User: How does an antibody grip a surface where acidic side chains lie among greasy patches and exposed backbone? That is the problem posed by this site on a BrnT family toxin from Cyanophyceae.

Target: MARSRFYLDRLKSTSNVHFPIEMKYQWDNNKATGNLRKHGIDFADAVSIFKDDLAITIFDERFEEERYVTIGIDALGRVLVVVYTVRGDEIRLISARKATRKEQQQYQEG

Starting antibody Fv: VH: EVQLVESGGGLVKPGGSLRLSCAASGFTFSSYSMSWVRQTPEKRLEWVATIRYDGSKTYFPDSVQGRFTISRDNAKNSLYLQMNSLRAEDTAVYYCARPHSKGTSSGWGSWGQGTTVTVSS VL: DIVMTQTPLSLSVTPGQPASISCKSSQSSLLEVKLATLNWYLQKPGQSPQLLIYLRRLRASGVPDRFSGSGSGTDFTLKISRVEAEDVGVYYCLQKYPYIATFGGGTKVEIK

Folding the sequences together gives this model.
Amino acid sequence: MARSRFYLDRLKSTSNVHFPIEMKYQWDNNKATGNLRKHGIDFADAVSIFKDDLAITIFDERFEEERYVTIGIDALGRVLVVVYTVRGDEIRLISARKATRKEQQQYQEG
Amino acid sequence: EVQLVESGGGLVKPGGSLRLSCAASGFTFSSYSMSWVRQTPEKRLEWVATIRYDGSKTYFPDSVQGRFTISRDNAKNSLYLQMNSLRAEDTAVYYCARPHSKGTSSGWGSWGQGTTVTVSS
Amino acid sequence: DIVMTQTPLSLSVTPGQPASISCKSSQSSLLEVKLATLNWYLQKPGQSPQLLIYLRRLRASGVPDRFSGSGSGTDFTLKISRVEAEDVGVYYCLQKYPYIATFGGGTKVEIK
């Protein structure tokens, strides 16, 4: 069953003026565990990319379930590629990994 | 080279119908969602319709919902806009437009030259 | 309904000087603000709109680096570092969701 990070983020972020406390995140715990093993990225940490004002977000309708891909910098200074869906007003993470060198270059260049 | 050529514009009375066509070349048409965008005489740009790359979904703003139909023929590299129950406020130059990149999140990067629709008594 | 408000409505610029155009969205949903893209167009007289900036800050192919886009949330800016004669026309912003798009009202840029 997916575990929401929403409550933990509110507890951690109540003092940050620019932190978006209305953002809601979900994921499947099995997928999160597998993602950590495969890519070394914790979904709970990866959601910090949604505070990146320079993030690039692409919607791809060609998947069976339509998906968003965001390339952004996390709170640890890593450029990540995060794949997710949107259900109502919630972001559901599917995968998170470090950007390749080519993707990092795309993120830095306009 | 991407080319989009609109045709089928003209003068029509209120309540009438008109069908616009767009011939596409220079890219894999079946890989892109396609749109119609119009420019009014006041120079305002308005999105009019979008059809998914495979034709499976269509989208319209409230202003034309129920009156306009968008379709595509991927074998002929052609996009169509059927406009019914036309009103004076539908008077505009109608552009066929393709996204800058695949998917629907980017702005339109390729536009035709437009075809003029005038709805007047 | 989302409204995109552009300011100024018109701008008269001495050649070689910078120009800045603002676009503000009426969108109030934090999620939709994060998911929307912002795009900038130039339309020269008698021509179709030309894409300048997509995905908020990426320049379209062939667009000179004197054009830059920035902003986040609901407030966006197009900057031209040195206006040239070929930059004259009407500039439009476009906020685009996957299936919904709204243009700003336009900003006319002229040379003094």

Reply: It has to cover the nonpolar patches while finding partners for the polar groups it takes out of water. All structures and outcomes here are computed predictions, not measurements. H: and L: mark the antibody's heavy and light chains, unprefixed residues belong to the target, and numbering is sequential along each chain. Each variant is built on the best design so far and compared with it.

User: Could H:S33R with L:R57Q give the binder a tighter hold?

Reply: No, the predicted hold is far looser. In the starting design, H:Ser33 in CDR-H1 hydrogen-bonds to Glu61, while L:Arg57 in CDR-L2 bonds to the backbone of Leu54 and Tyr107 and rests against Leu54 and Ile56. The variant has no reliable placement on the target. Arginine may crowd the serine's space, or glutamine may fall short of the backbone. The starting design stays.

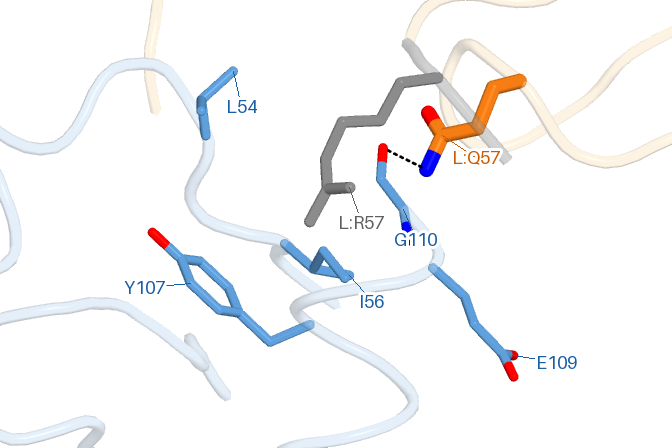
L:R57Q near Leu54, Ile56 and Tyr107, with the old side chain gray, the new one orange and target residues blue. The close-ups each come from a single predicted structure, whose polar contacts are dashed; a bond that most other predictions lack is treated as absent in the text.

User: True or false: L:P98Y would outperform the starting design.

Reply: True, it is predicted to bind better. L:Pro98 in CDR-L3 lies against Phe59 and Tyr68. Tyrosine gives up Tyr68 but keeps Phe59 and hydrogen-bonds to Glu66, plausibly a useful way to span aromatic and acidic neighbours. Contacts also shift in the other light-chain loops, so the new bond may not be the whole explanation. This becomes the best design so far.

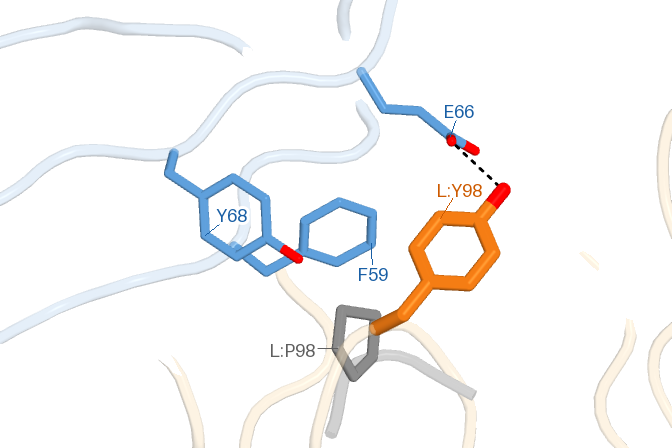
L:P98Y beside Phe59, Glu66 and Tyr68.

User: If we introduce L:L58F and L:Y97R, should we expect improvement?

Reply: Yes, improvement is expected, and both carry forward. In CDR-L3, L:Tyr97 only grazes Tyr68 and Val86, whereas arginine hydrogen-bonds to Tyr68 and forms a salt bridge with Glu66. H:Lys57 leaves Glu66 for the backbone of Glu64. In CDR-L2, L:Leu58 touches Ile56 and Gly110, and phenylalanine covers Ile56 and Glu109. Charge pairing and a broader nonpolar face could each help, but their shares are unknown.

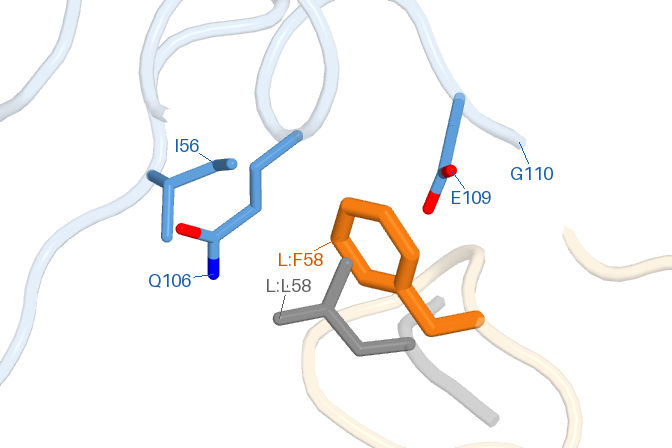
L:L58F among Ile56, Gln106, Glu109 and Gly110.

User: Is L:R56T with L:R97F a favourable change?

Reply: No, it is predicted to be unfavourable and is dropped. L:Arg56 in CDR-L2 hydrogen-bonds to the backbone of Asp53 and Ala55, while the short threonine makes no lasting contact. Phenylalanine at L:97 loses the Glu66 salt bridge and the Tyr68 hydrogen bond, merely brushing that ring. H:Lys57 returns to Glu66, apparently too little to compensate.

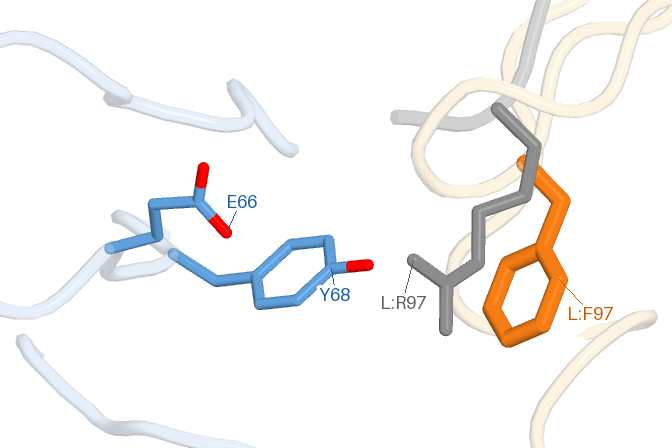
L:R97F beside Glu66 and Tyr68.

User: Does L:Y98T improve binding?

Reply: No, it makes predicted binding much worse. L:Tyr98 currently lies against Phe59 and Glu66. With threonine, the antibody docks differently, and this residue ends up against Leu54, Ile56, Tyr107 and Gly110, bonding to the backbone of the last two. These contacts belong to a poorer arrangement, so they are no sign of progress. Tyrosine stays.

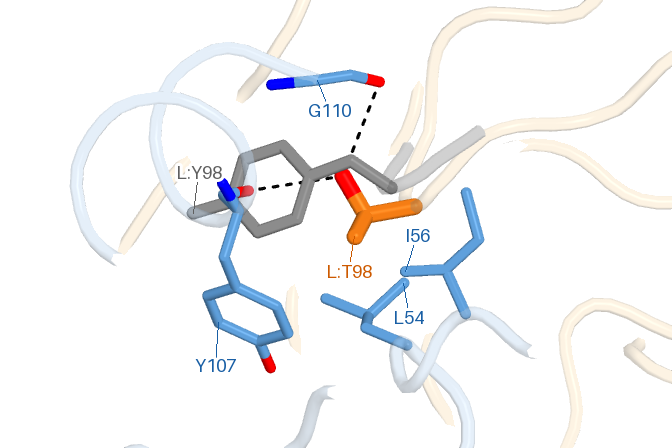
L:Y98T near Leu54, Ile56, Tyr107 and Gly110, with the previous binder superimposed.

User: Could L:Y98L tighten the hold?

Reply: No, a looser hold is predicted, so tyrosine stays again. Leucine keeps the contacts with Phe59 and Glu66 and adds Tyr68, while H:Lys57 loses its bond to the Glu64 backbone. The local contacts don't explain the decline, and touching more residues need not mean fitting better.

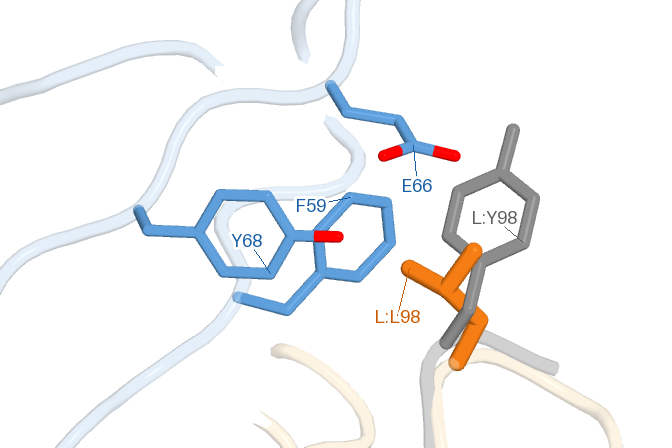
L:Y98L beside Phe59, Glu66 and Tyr68.

User: True or false: H:Y53W with L:S28A would beat the best design so far.

Reply: False, it is predicted to underperform and is set aside. H:Tyr53 in CDR-H2 leans on Glu61, and tryptophan does too, adding a hydrogen bond to its backbone. Position L:28 in CDR-L1 has no stable contact either way. However, L:Arg97 loses its bond to Tyr68. The larger ring or an altered light-chain loop might disturb the fit.

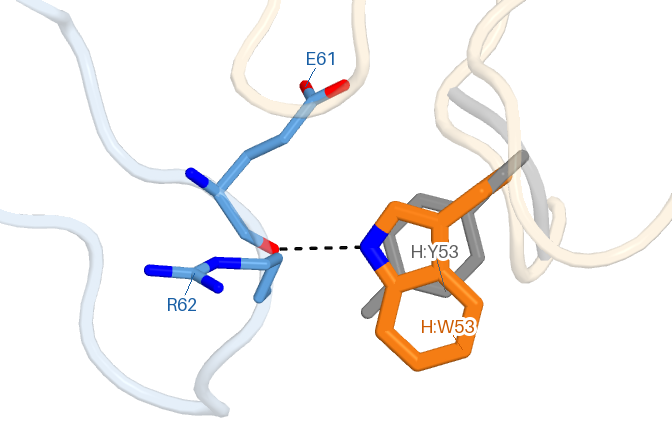
H:Y53W beside Glu61 and Arg62.

User: Should we expect L:Y99N to improve the binder?

Reply: No, expect a decline. L:Tyr99 in CDR-L3 sits against Phe59 and hydrogen-bonds to Glu61. Asparagine keeps neither contact, probably because it is too short and lacks a ring. L:Arg97 also loses its salt bridge, although H:Lys57 and L:Tyr98 pick up Glu66. The tyrosine is retained.

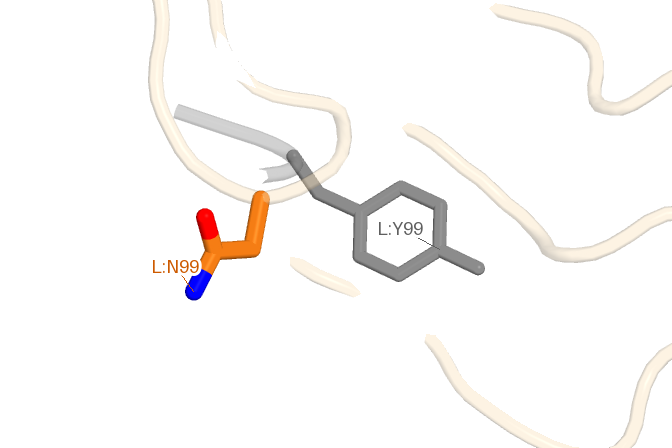
L:Y99N, with the previous binder superimposed and no target residue close enough to draw.

User: Would H:H100K with L:A60F be favourable for binding?

Reply: Yes, it is predicted to be favourable, and this becomes the best design so far. Neither H:100 in CDR-H3 nor L:60 in CDR-L2 touches the target consistently, before or after. Elsewhere, H:Lys57 gains a salt bridge with Glu64, L:Lys34 meets Met23, and framework residue L:Tyr54 meets Gly110. The effect looks indirect, perhaps through loop positioning or added positive charge near an acidic surface, and neither mutation can take the credit alone.

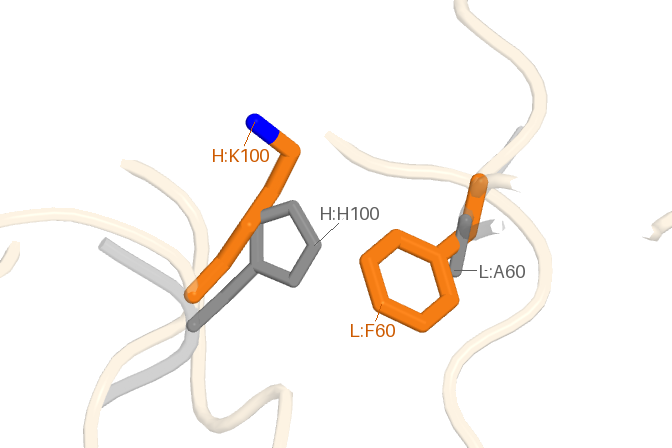
H:H100K and L:A60F, with no target residue close enough to draw.

User: Does H:S33I with L:L30V improve binding?

Reply: No, predicted binding worsens, and neither is kept. Isoleucine touches Glu61 but cannot supply the hydrogen bond of H:Ser33. In CDR-L1, L:Leu30 covers Ile21 and Met23, while the shorter valine reaches only Met23. H:Tyr53 also leaves Glu61, and the Glu64 salt bridge disappears. Putting a greasy side chain against a carboxylate is one plausible cost.

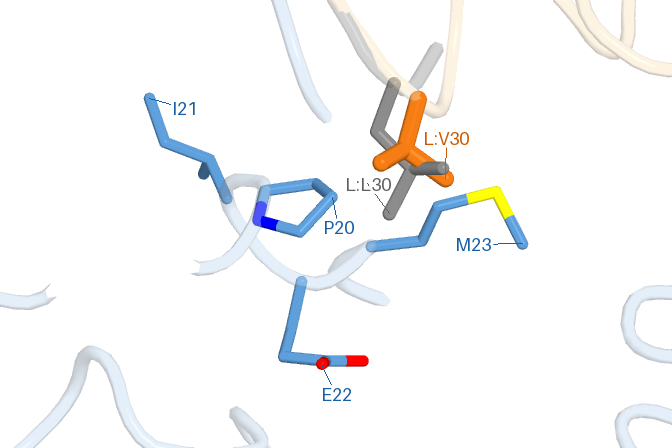
L:L30V beside Pro20, Ile21, Glu22 and Met23.

User: Could L:L30V paired with L:K96Q give a tighter hold?

Reply: No, the predicted hold stays similar, so the best design so far stands. Valine again loses Ile21 and keeps Met23. Position L:96 in CDR-L3 has no persistent contact as lysine or glutamine, and CDR-H3 rearranges its contacts along Ile58, Phe59 and Glu61. This suggests that valine is tolerable and H:S33I was the earlier problem, though L:K96Q could be masking a cost.

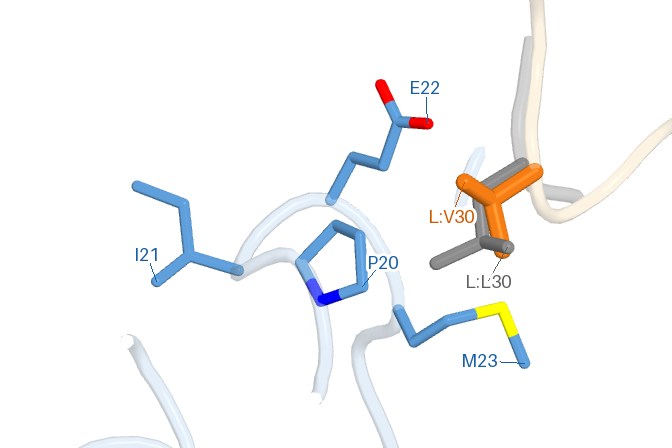
L:L30V, here paired with L:K96Q, near Pro20, Ile21, Glu22 and Met23.

User: True or false: L:L55F with L:F58V would outperform the best design so far.

Reply: False, it is expected to bind less well and is dropped. In CDR-L2, L:Leu55 only skims Ile56 and Thr57, and phenylalanine there settles against Ile56. But L:Phe58 spans Ile56, Glu109 and Gly110, whereas valine retains only Gly110. The L:Tyr54 contact and the Glu64 salt bridge go too. A ring at L:55 seems not to replace one at L:58.

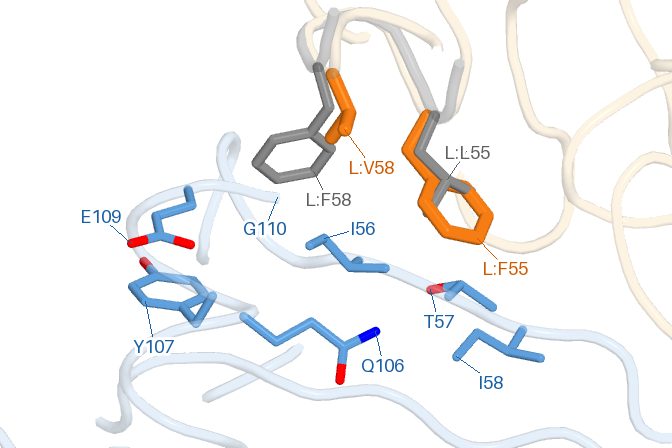
L:F58V and L:L55F near Ile56, Thr57, Glu109 and Gly110.

User: If we introduce H:Y53K and L:L30N, should the binder improve?

Reply: No, expect a decline, so neither carries forward. Despite its opposite charge, lysine finds no stable contact with Glu61, which H:Tyr53 rests on. Asparagine at L:30 keeps Met23 but loses Ile21, and a polar amide may suit that greasy patch poorly. H:Arg52 also moves from the backbone of Glu61 to that of Phe63, and the Glu64 salt bridge is lost.

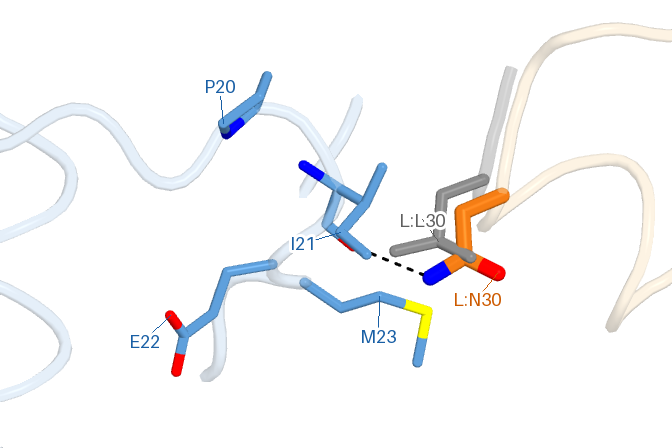
L:L30N beside Pro20, Ile21, Glu22 and Met23.

User: Is H:P99A a favourable change?

Reply: It is predicted to be neutral and is not adopted. Neither proline nor alanine at this CDR-H3 position holds on to the target. Further along the loop, H:Ser105 loses its bond to the Phe59 backbone, while H:Gly103 bonds to the Glu61 backbone and H:Thr104 meets Ile58. The loop appears to have comparable ways of lying here.

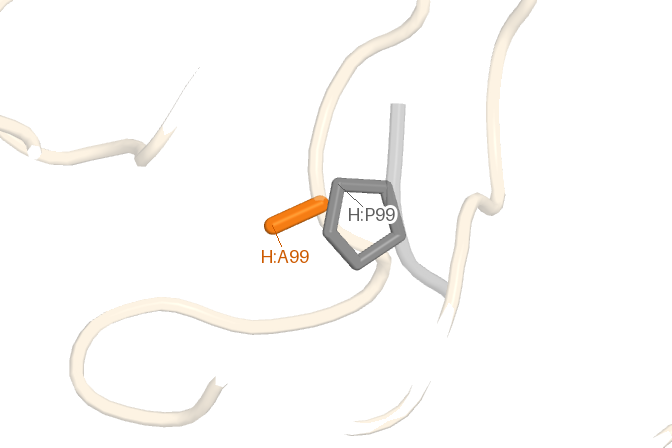
H:P99A, with no target residue close enough to draw.

User: Does L:Y98A improve binding?

Reply: No, it is roughly neutral in the prediction, and tyrosine stays. Alanine keeps Phe59 and loses Glu66, while L:Lys34 gains a hydrogen bond with Thr57 and L:Leu55 closes on Ile56. Those gains may offset the loss. So the ring is not essential in this background, and size alone cannot explain why threonine and leucine fare poorly in the earlier one.

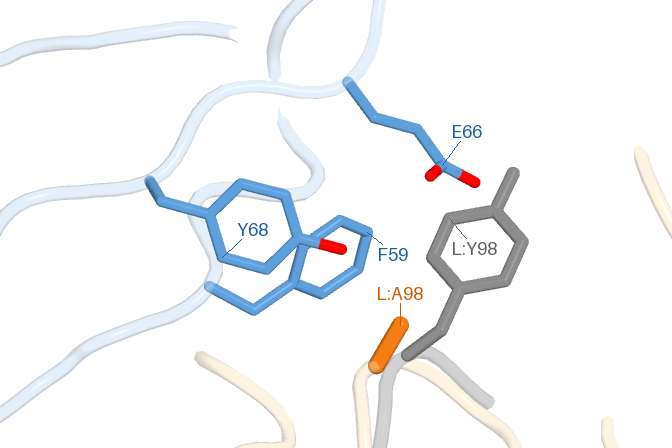
L:Y98A beside Phe59, Glu66 and Tyr68.

User: Could L:R56V with L:R57Y tighten the hold?

Reply: No, the predicted hold is far looser, with no dependable docking, and the pair is rejected. These arginines bond to the backbone of Asp53, Ala55, Leu54 and Tyr107. Valine has no side-chain donor, and tyrosine cannot reproduce arginine's fan of donors. Every variant replacing either arginine does worse, which suggests an anchoring role, although each carries a second mutation.

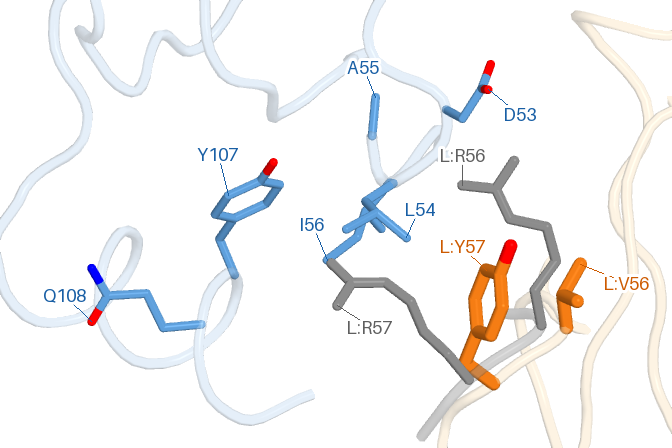
L:R56V and L:R57Y near Asp53, Leu54, Ala55 and Tyr107.

User: True or false: L:L35I with L:F58M would outperform the best design so far.

Reply: False, it is predicted to do far worse. L:Leu35 in CDR-L1 nestles among Tyr68, Tyr84 and Val86, and isoleucine, branching closer to the backbone, loses Tyr84. Methionine at L:58 keeps Ile56 and Gly110 but loses Glu109. The antibody shifts, and L:Arg97 loses its salt bridge with Glu66. Both replacements are hydrophobic, so shape probably matters at one or both positions. Neither is kept.

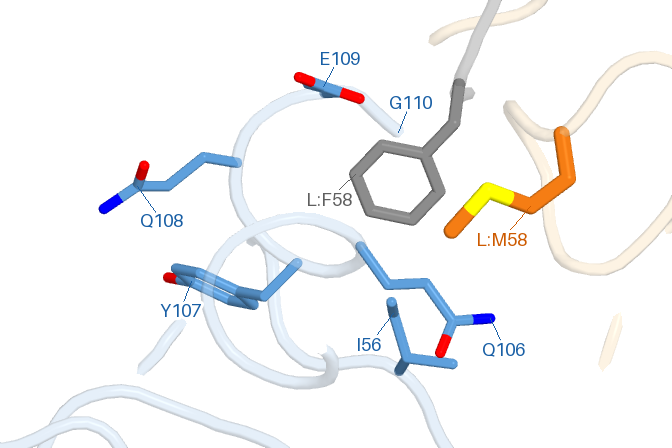
L:F58M among Ile56, Tyr107, Glu109 and Gly110.

User: Which design comes out best overall, and what does this target want?

Reply: The best carries H:H100K, L:L58F, L:A60F, L:Y97R and L:P98Y. It is predicted to bind far better than the start, with a confidently modelled interface.

Final design: VH: EVQLVESGGGLVKPGGSLRLSCAASGFTFSSYSMSWVRQTPEKRLEWVATIRYDGSKTYFPDSVQGRFTISRDNAKNSLYLQMNSLRAEDTAVYYCARPKSKGTSSGWGSWGQGTTVTVSS VL: DIVMTQTPLSLSVTPGQPASISCKSSQSSLLEVKLATLNWYLQKPGQSPQLLIYLRRFRFSGVPDRFSGSGSGTDFTLKISRVEAEDVGVYYCLQKRYYIATFGGGTKVEIK

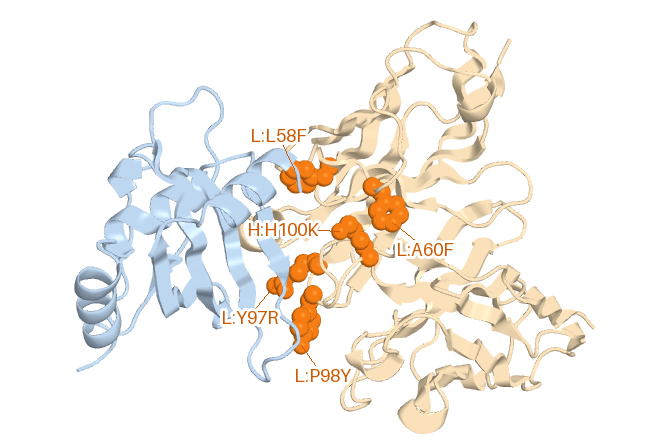
The whole final complex, with the target pale blue, the binder pale orange and side chains that differ from the start as orange spheres.

The predictions favor long hydrogen-bond donors, L:Arg56 and L:Arg57, against the exposed backbone at Asp53 to Ala55 and Tyr107. For the acidic loop, they favor well-placed polar partners: L:Arg97 at Glu66, H:Lys57 at Glu64, and H:Ser33 and L:Tyr99 at Glu61, with H:Tyr53 alongside.

On the nonpolar patches, they favor L:Leu35 among Tyr68, Tyr84 and Val86, L:Phe58 over Ile56 and the target's C-terminus, and the L:Tyr99 ring against Phe59. L:98 accepts tyrosine or alanine, and L:30 seems to accept leucine or valine. H:Lys100 and L:Phe60 are favored as a pair without contacting the target.

The predictions argue against removing the CDR-L2 arginines, shortening L:Tyr99, putting threonine or leucine at L:98, or enlarging H:Ser33. They also caution against treating hydrophobic side chains as interchangeable. Much of this rests on paired mutations, and whether any of these designs really binds remains unknown.